User: The target is 5-carboxymethyl-2-hydroxymuconate Delta-isomerase.

Target sequence: MPQITVDYSAELDDSFDRRGFALALHPLVAETVTTKIAACKTRFRRVEDFVAGDAAAGDAVLHISIAMLPGRSEETKARLTSSVLELAAAHLGPGPDVTVHASAETRDLDPSYDKR

Starting nanobody, numbered sequentially along the chain: QWQLVESGGGLVQAGGSLRLSCTASGFTISSYYMGWYRQTAGNEREWVAFISSSGNTYYADSVKGRFTISRDNAKNTVYLQMNSLKPEDTAVYYCAALDRDLFKWSHWGQGTPVTVSS

Here is the predicted structure of the unmutated complex.
Amino acid sequence: MPQITVDYSAELDDSFDRRGFALALHPLVAETVTTKIAACKTRFRRVEDFVAGDAAAGDAVLHISIAMLPGRSEETKARLTSSVLELAAAHLGPGPDVTVHASAETRDLDPSYDKR
Amino acid sequence: QWQLVESGGGLVQAGGSLRLSCTASGFTISSYYMGWYRQTAGNEREWVAFISSSGNTYYADSVKGRFTISRDNAKNTVYLQMNSLKPEDTAVYYCAALDRDLFKWSHWGQGTPVTVSS
């Protein structure tokens, strides 16, 4: 049931190992929140244009959203988001001279959530 | 002026072990995430192992169970213990530090070559 979305700037195309990240991410999520690897699904959305604040400097985004059924503790969620950012850093190799605005969050799936 | 200096590389037979060290000068590693990368000729650098500032460790699948990353903040040093070495582990190994404000690997060592003979 974890539905994972990764928004990443186009500038990171060559430095961010997306497939490697997802394959390492799924065991990490499954262990942290007590679910199955097969239930984890990750999609990547390439961000063509990104603006941070009022700055015109070189800025990139990397944002990870993990949607799960409700019921995990705040401690578990905080541990998950921290670990996810650490893993993302490991898969982000040398790249352009930009600031990468990295963030992660969990979301509770709406009660209407259904899957096949 | 900062520096990361790797040591401990060399020639080793398959199945053998090496311990790489990386010592920082000009900055302290305690608040940095630290990692090891490796590069073979004609290829891009490949992530090997990563240790967070709080000591959480992460490994590439190809080395999991054989390599161990550790840090000694008092000695300003990070280590990579490499056991059960394979010829495929032959590469130049680089130490790196992640700048958390920029979220990028901003400090790199010069590399230490490791050759694993069959």
């Amino acid at each position: 049931m974890p539905q994972i979305t990764v928004d990443y700037s186009a500038e990171l195309d060559d430095s961010f190992d997306r497939r490697g990240f997802a394959l390492a991410l799924h065991p990490l999520v499954a262990e942290t929140v007590t679910t199955k690897i097969a239930a984890c699904k990750t999609r990547f959305r390439r961000v063509e244009d990104f603006v941070a604040g009022d700055a015109a400097a070189g800025d990139a985004v990397l944002h990870i959203s993990i949607a799960m059924l409700p019921g995990r503790s705040e401690e578990t969620k905080a541990r998950l988001t921290s670990s996810v950012l650490e893993l993302a850093a490991a898969h982000l190799g040398p790249g352009p001279d930009v600031t990468v605005h990295a963030s992660a969050e969990t979301r509770d799936l709406d009660p209407s959530y259904d899957k096949r | 002026q900062w520096q990361l200096v790797e040591s401990g590389g060399g020639l080793v037979q398959a199945g053998g072990s090496l311990r790489l060290s990386c010592t920082a000068s000009g900055f302290t590693i305690s608040s940095y995430y630290m990692g090891w990368y490796r590069q073979t000729a004609g290829n891009e650098r490949e992530w090997v192992a990563f240790i967070s500032s709080s000591g959480n460790t992460y490994y590439a699948d190809s080395v999991k169970g054989r390599f161990t990353i550790s840090r000694d903040n008092a000695k300003n040093t990070v280590y990579l213990q490499m056991n059960s070495l394979k010829p495929e582990d032959t590469a130049v190994y680089y130490c790196a530090a992640l700048d958390r404000d920029l979220f990028k690997w901003s400090h790199w060592g010069q590399g230490t070559p490791v050759t694993v003979s069959s």

Advisor: All structures and binding changes described here are computational predictions, not measurements.

User: The first trial is F103L, in the binder's CDR3. What happens?

Advisor: It is predicted to be deleterious, so the starting design remains the current lead. Phe103 nestles among the target's Ala88, Ala89, Leu92, Val100 and Ala102. Leucine reaches only Leu92 and Val100, probably underfilling this hydrophobic patch. The binder's Trp105 also loses its hydrogen bond to the target's Ala89 backbone.

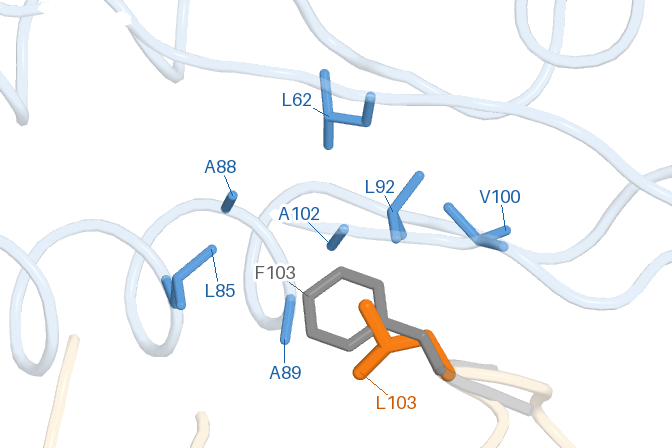
F103L near target Ala88, Leu92 and Val100, with the old side chain gray, the new one orange and target residues blue. Only one of the repeated predictions is pictured each time, with dashes for its possible hydrogen bonds; the description keeps to bonds found in a majority of the models.

User: What about Y58D, in CDR2?

Advisor: The modelled interaction gets much weaker. Tyr58 hydrogen-bonds to the target's Glu86 and lies against it and Leu87. Aspartate yields no reliable bound structure, so its contacts are unknown. Losing the ring and bringing a negative charge near Glu86 are plausible causes.

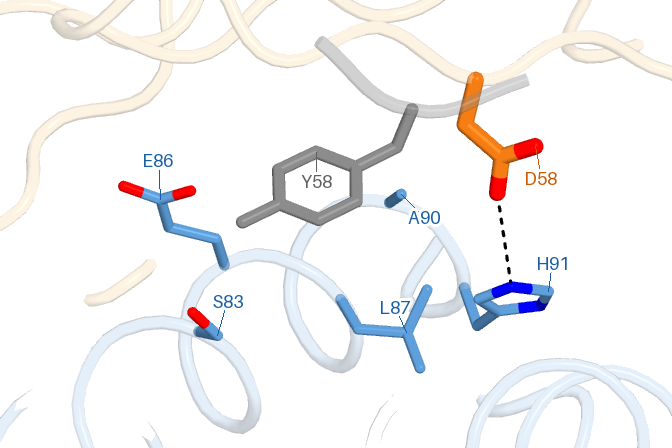
Y58D beside target Glu86, Leu87 and Ala90.

User: How does L98Q, in CDR3, fare?

Advisor: It is predicted to be beneficial and becomes the current lead. Leucine simply rests against the target's Ala89. Glutamine keeps that contact and hydrogen-bonds to the backbone of Ala89 and Leu92, probably satisfying polar groups exposed where the helix ends. Nearby, the binder's Tyr37 trades a hydrogen bond to target Ala90 for contact with Pro94.

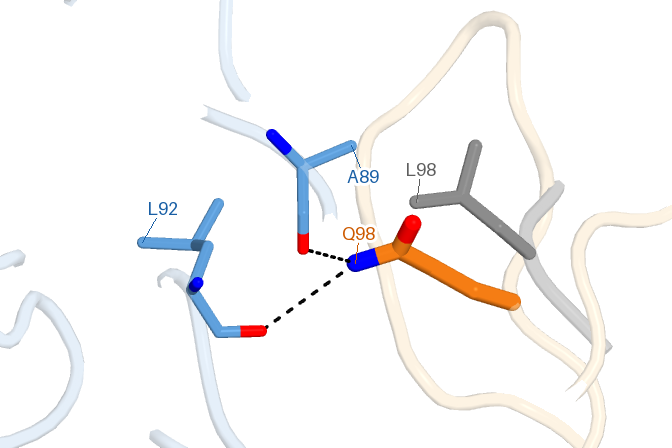
L98Q with target Ala89 and Leu92.

User: And Q98F at the same position?

Advisor: The modelled interaction gets stronger, and Phe98 is carried forward. Glutamine's hydrogen bonds disappear, but the ring covers both Ala89 and Leu92 of the target, suggesting that a good nonpolar fit outweighs them. The binder's Tyr33 also gains contact with target Glu86, and its Phe103 with target Leu62.

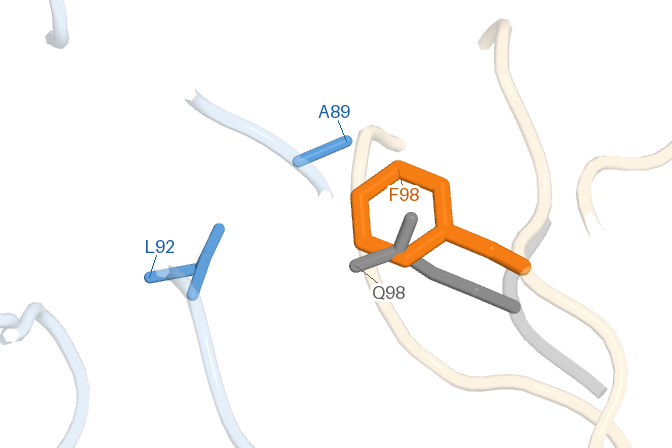
Q98F with target Ala89 and Leu92.

User: What does Y33N do in CDR1?

Advisor: This mutation is predicted to be deleterious. Tyr33 leans on the target's Glu86 and Ala89, whereas asparagine makes no lasting contact, apparently being too short to reach the helix. The binder's Ser54 also loses a hydrogen bond to Glu86.

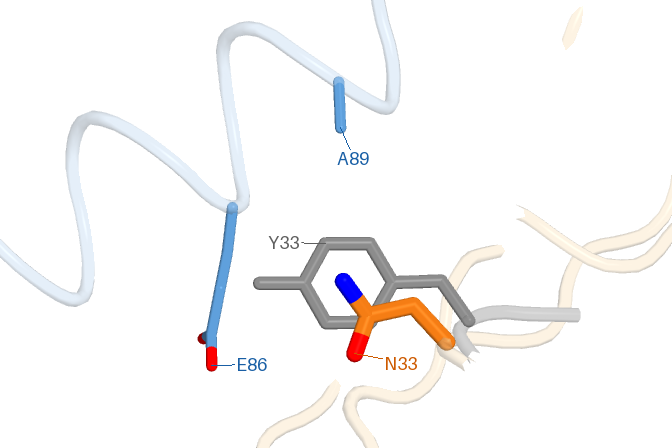
Y33N near target Glu86 and Ala89.

User: What if F103L is tried with Phe98 present?

Advisor: The modelled interaction becomes far weaker. In the current lead, Phe103 touches its original hydrophobic patch plus the target's Leu62. With leucine, the complex cannot be modelled with confidence, which suggests that Phe98 does not compensate for the missing ring.

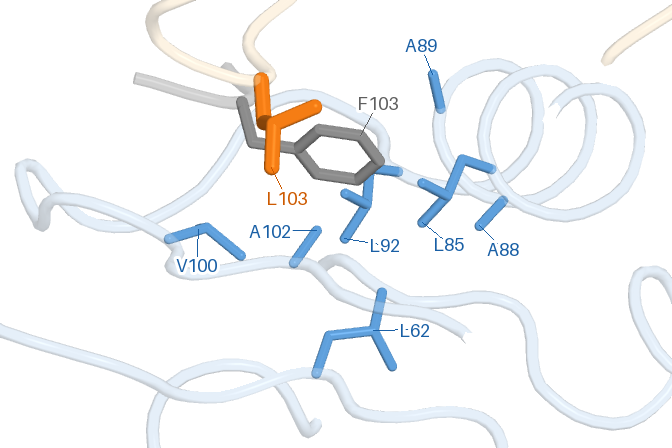
F103L among target Leu62, Ala88, Leu92 and Val100.

User: How about K104Y, in CDR3?

Advisor: The prediction is deleterious, so lysine stays. Lys104 forms a salt bridge with the target's Asp97. Tyrosine instead lies along target Asp97, Val98 and Thr99, and this broader contact seems not to repay the lost charge pairing.

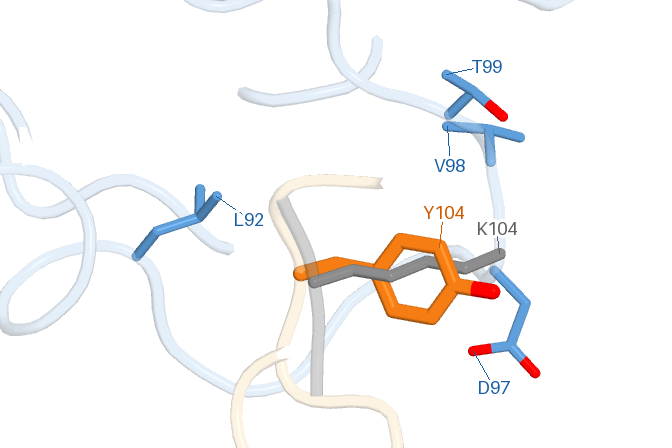
K104Y beside target Asp97, Val98 and Thr99.

User: What comes of S31T, in CDR1?

Advisor: It is predicted to be neutral and is not kept. Neither serine nor threonine engages the target consistently, so the added methyl group has little to act on.

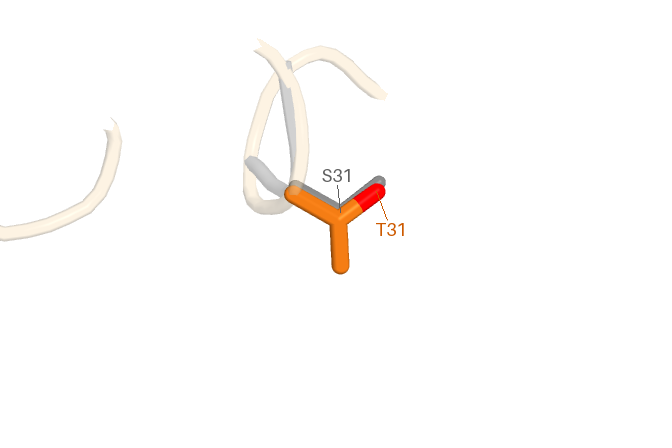
S31T, with no target residue close enough to be drawn.

User: And Y33F, also in CDR1?

Advisor: The modelled interaction gets weaker. Phenylalanine touches the target's Glu86 and Ala89 just as tyrosine does, so the local contacts do not explain why the hydroxyl matters. The cost may be indirect: the binder's Phe103 loses contact with target Leu62, and its Trp105 with target Pro94.

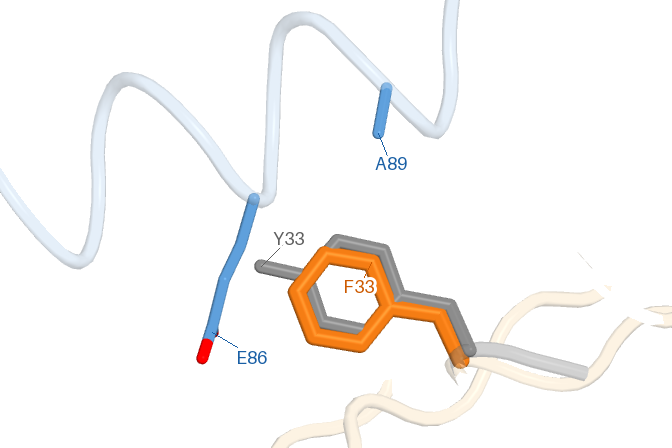
Y33F near target Glu86 and Ala89.

User: What is the effect of F50V, in CDR2?

Advisor: Predicted binding is about the same, and the current lead stands. Phe50 spans the target's Ala89 and Ala90, while valine reaches only Ala90. Among other shifts, the binder's framework Trp47 settles against target Ala90 and His91, which may offset the loss.

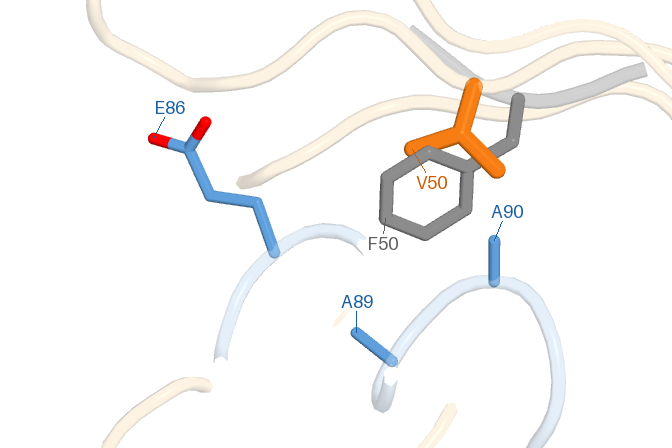
F50V with target Glu86, Ala89 and Ala90.

User: And S52G, in the same loop?

Advisor: This is predicted to be neutral, and serine is retained. Ser52 hydrogen-bonds to the target's Glu86, which glycine only grazes, and the bond from the binder's Ser54 goes too. These bonds seem to add little, perhaps because water can replace them.

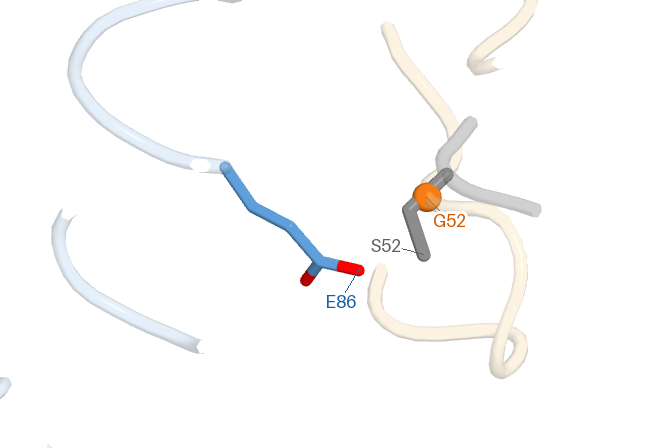
S52G beside target Glu86.

User: How does K104R, in CDR3, turn out?

Advisor: It is predicted to be beneficial, and Arg104 joins Phe98 in the current lead. Arginine preserves lysine's salt bridge with the target's Asp97 and adds a hydrogen bond to the backbone of target Val98. Its broad guanidinium group can serve both partners, which probably explains the gain, even though the binder's Ser54 loses its bond to target Glu86.

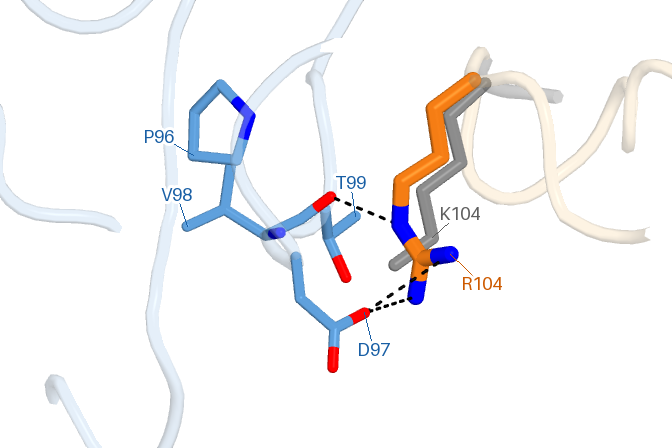
K104R beside target Asp97, Val98 and Thr99.

User: What happens with Y33M, in CDR1?

Advisor: The modelled interaction gets much weaker. Tyr33 now rests on the target's Ala89, and methionine touches both Ala89 and Ala90. However, the binder's Phe50 loses contact with Ala89, and its Asn56 with target Glu86. A flexible chain may support these neighbours less well than a ring, though the contacts hardly explain so large a drop.

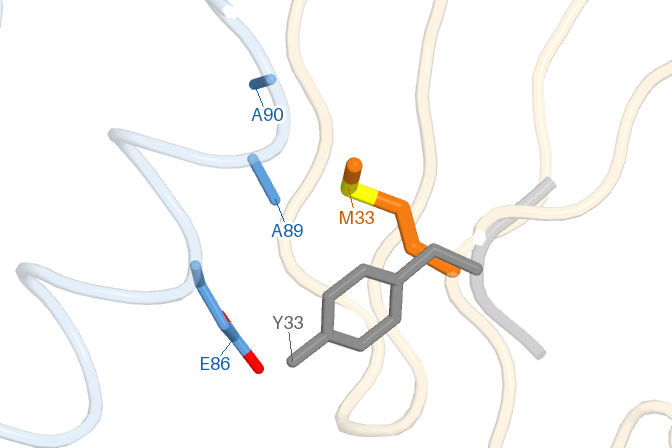
Y33M near target Glu86, Ala89 and Ala90.

User: What about F98K, in CDR3?

Advisor: It is predicted to be strongly deleterious. Lysine replaces the ring's packing against target Ala89 and Leu92 with hydrogen bonds to their backbone, and the binder's Arg104 loses its bond to target Val98. Uncharged glutamine makes similar bonds and improves on leucine, so partly burying a charge may be the added cost here.

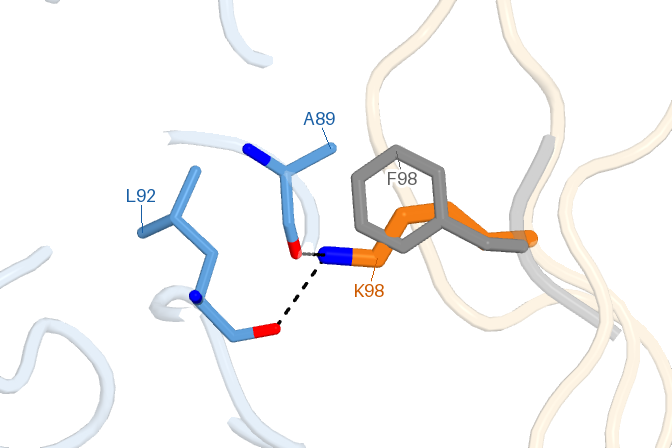
F98K with target Ala89 and Leu92.

User: And F98W?

Advisor: The modelled interaction weakens. Tryptophan meets the target's Ala89 and Leu92 as phenylalanine does, so the contacts offer no clear reason. The larger ring may fit less comfortably.

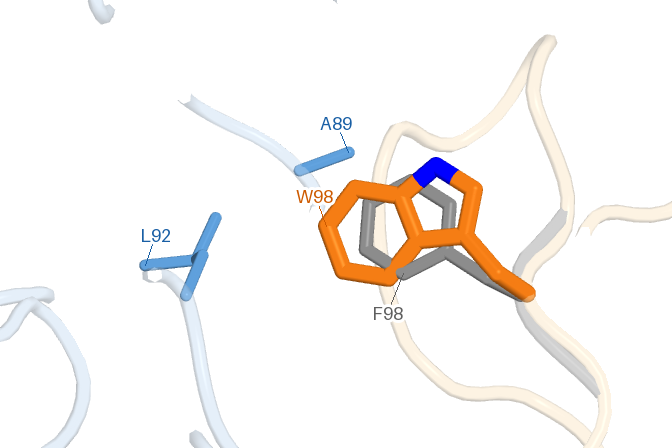
F98W with target Ala89 and Leu92.

User: How does F98Y compare with the current lead?

Advisor: Predicted binding is far weaker. Tyrosine keeps the contact with target Ala89 but loses Leu92, and the binder's Tyr37 parts from target Pro94. The hydroxyl may lack room or a partner, displacing the ring.

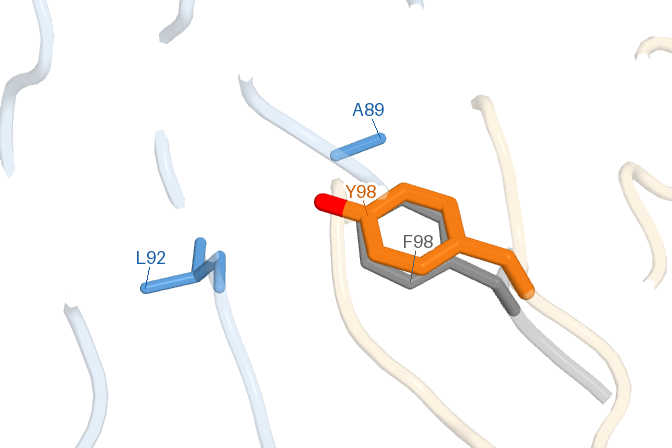
F98Y with target Ala89 and Leu92.

User: What does F98A do?

Advisor: It is predicted to be deleterious, so Phe98 stays. Alanine gives up the contacts with target Ala89 and Leu92 and finds no stable replacement. The penalty is smaller than with lysine or tyrosine, suggesting that a gap costs less here than an ill-suited polar group.

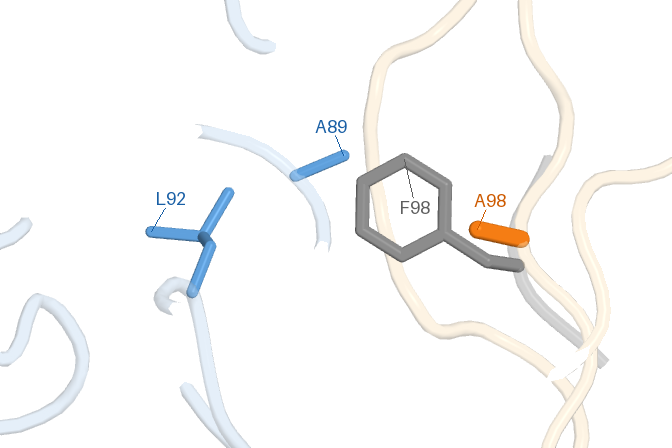
F98A with target Ala89 and Leu92.

User: And Y58H, in CDR2?

Advisor: The mutation is predicted to be neutral and is not adopted. Tyr58 hydrogen-bonds to the target's Glu86 and touches Glu86, Leu87 and Ala90, while histidine retains only Ala90. That bond therefore looks dispensable, and aspartate's large penalty more likely reflects its charge or lack of a ring.

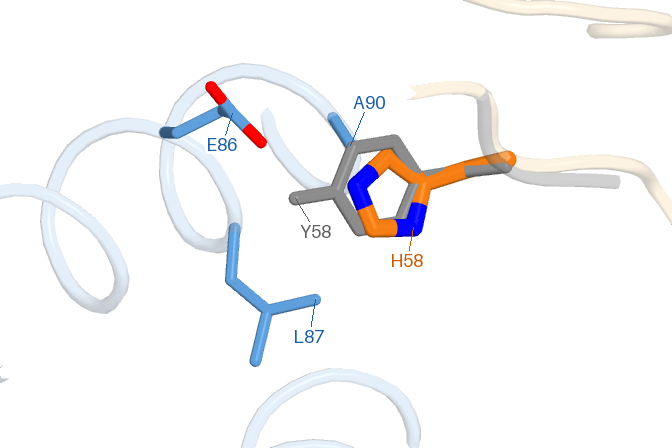
Y58H beside target Glu86, Leu87 and Ala90.

User: Which design is best overall?

Advisor: The one carrying L98F and K104R, whose modelled interaction is much stronger than the starting design's.

Its sequence is: QWQLVESGGGLVQAGGSLRLSCTASGFTISSYYMGWYRQTAGNEREWVAFISSSGNTYYADSVKGRFTISRDNAKNTVYLQMNSLKPEDTAVYYCAAFDRDLFRWSHWGQGTPVTVSS

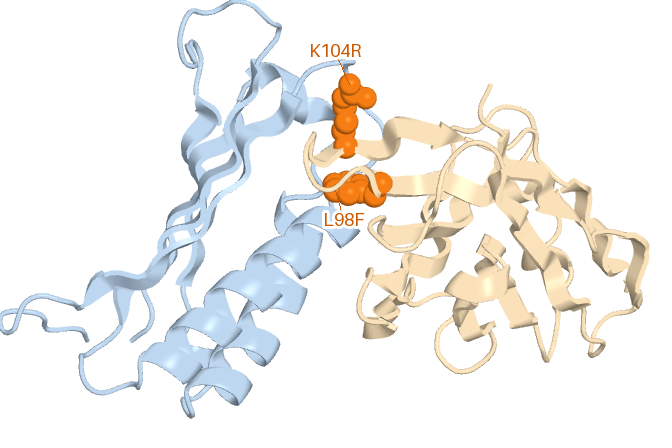
The whole final complex, with the target pale blue, the binder pale orange and the changed side chains, Phe98 and Arg104, as orange spheres.

User: What does this target want from a binder?

Advisor: The predictions favor a CDR3 that covers the hydrophobic surface around the target's Ala89, Leu92 and Val100, with phenylalanine at binder positions 98 and 103. At 104 they favor a positive charge facing target Asp97, preferably arginine, which also reaches the backbone. The binder's Leu102 pairs backbone to backbone with target Val100, and its Tyr37, Trp105 and Trp108 gather around target Pro94, though no trial tests these positions.

Along the target's helix, tyrosine is preferred at binder position 33, and either tyrosine or histidine serves at 58. Positions 31, 50 and 52 tolerate the mutations tried.

The predictions argue against leucine at 103, tyrosine at 104, aspartate at 58, and asparagine, phenylalanine or especially methionine at 33. At 98, alanine and tryptophan both fall short of phenylalanine, and lysine and tyrosine are the most costly replacements.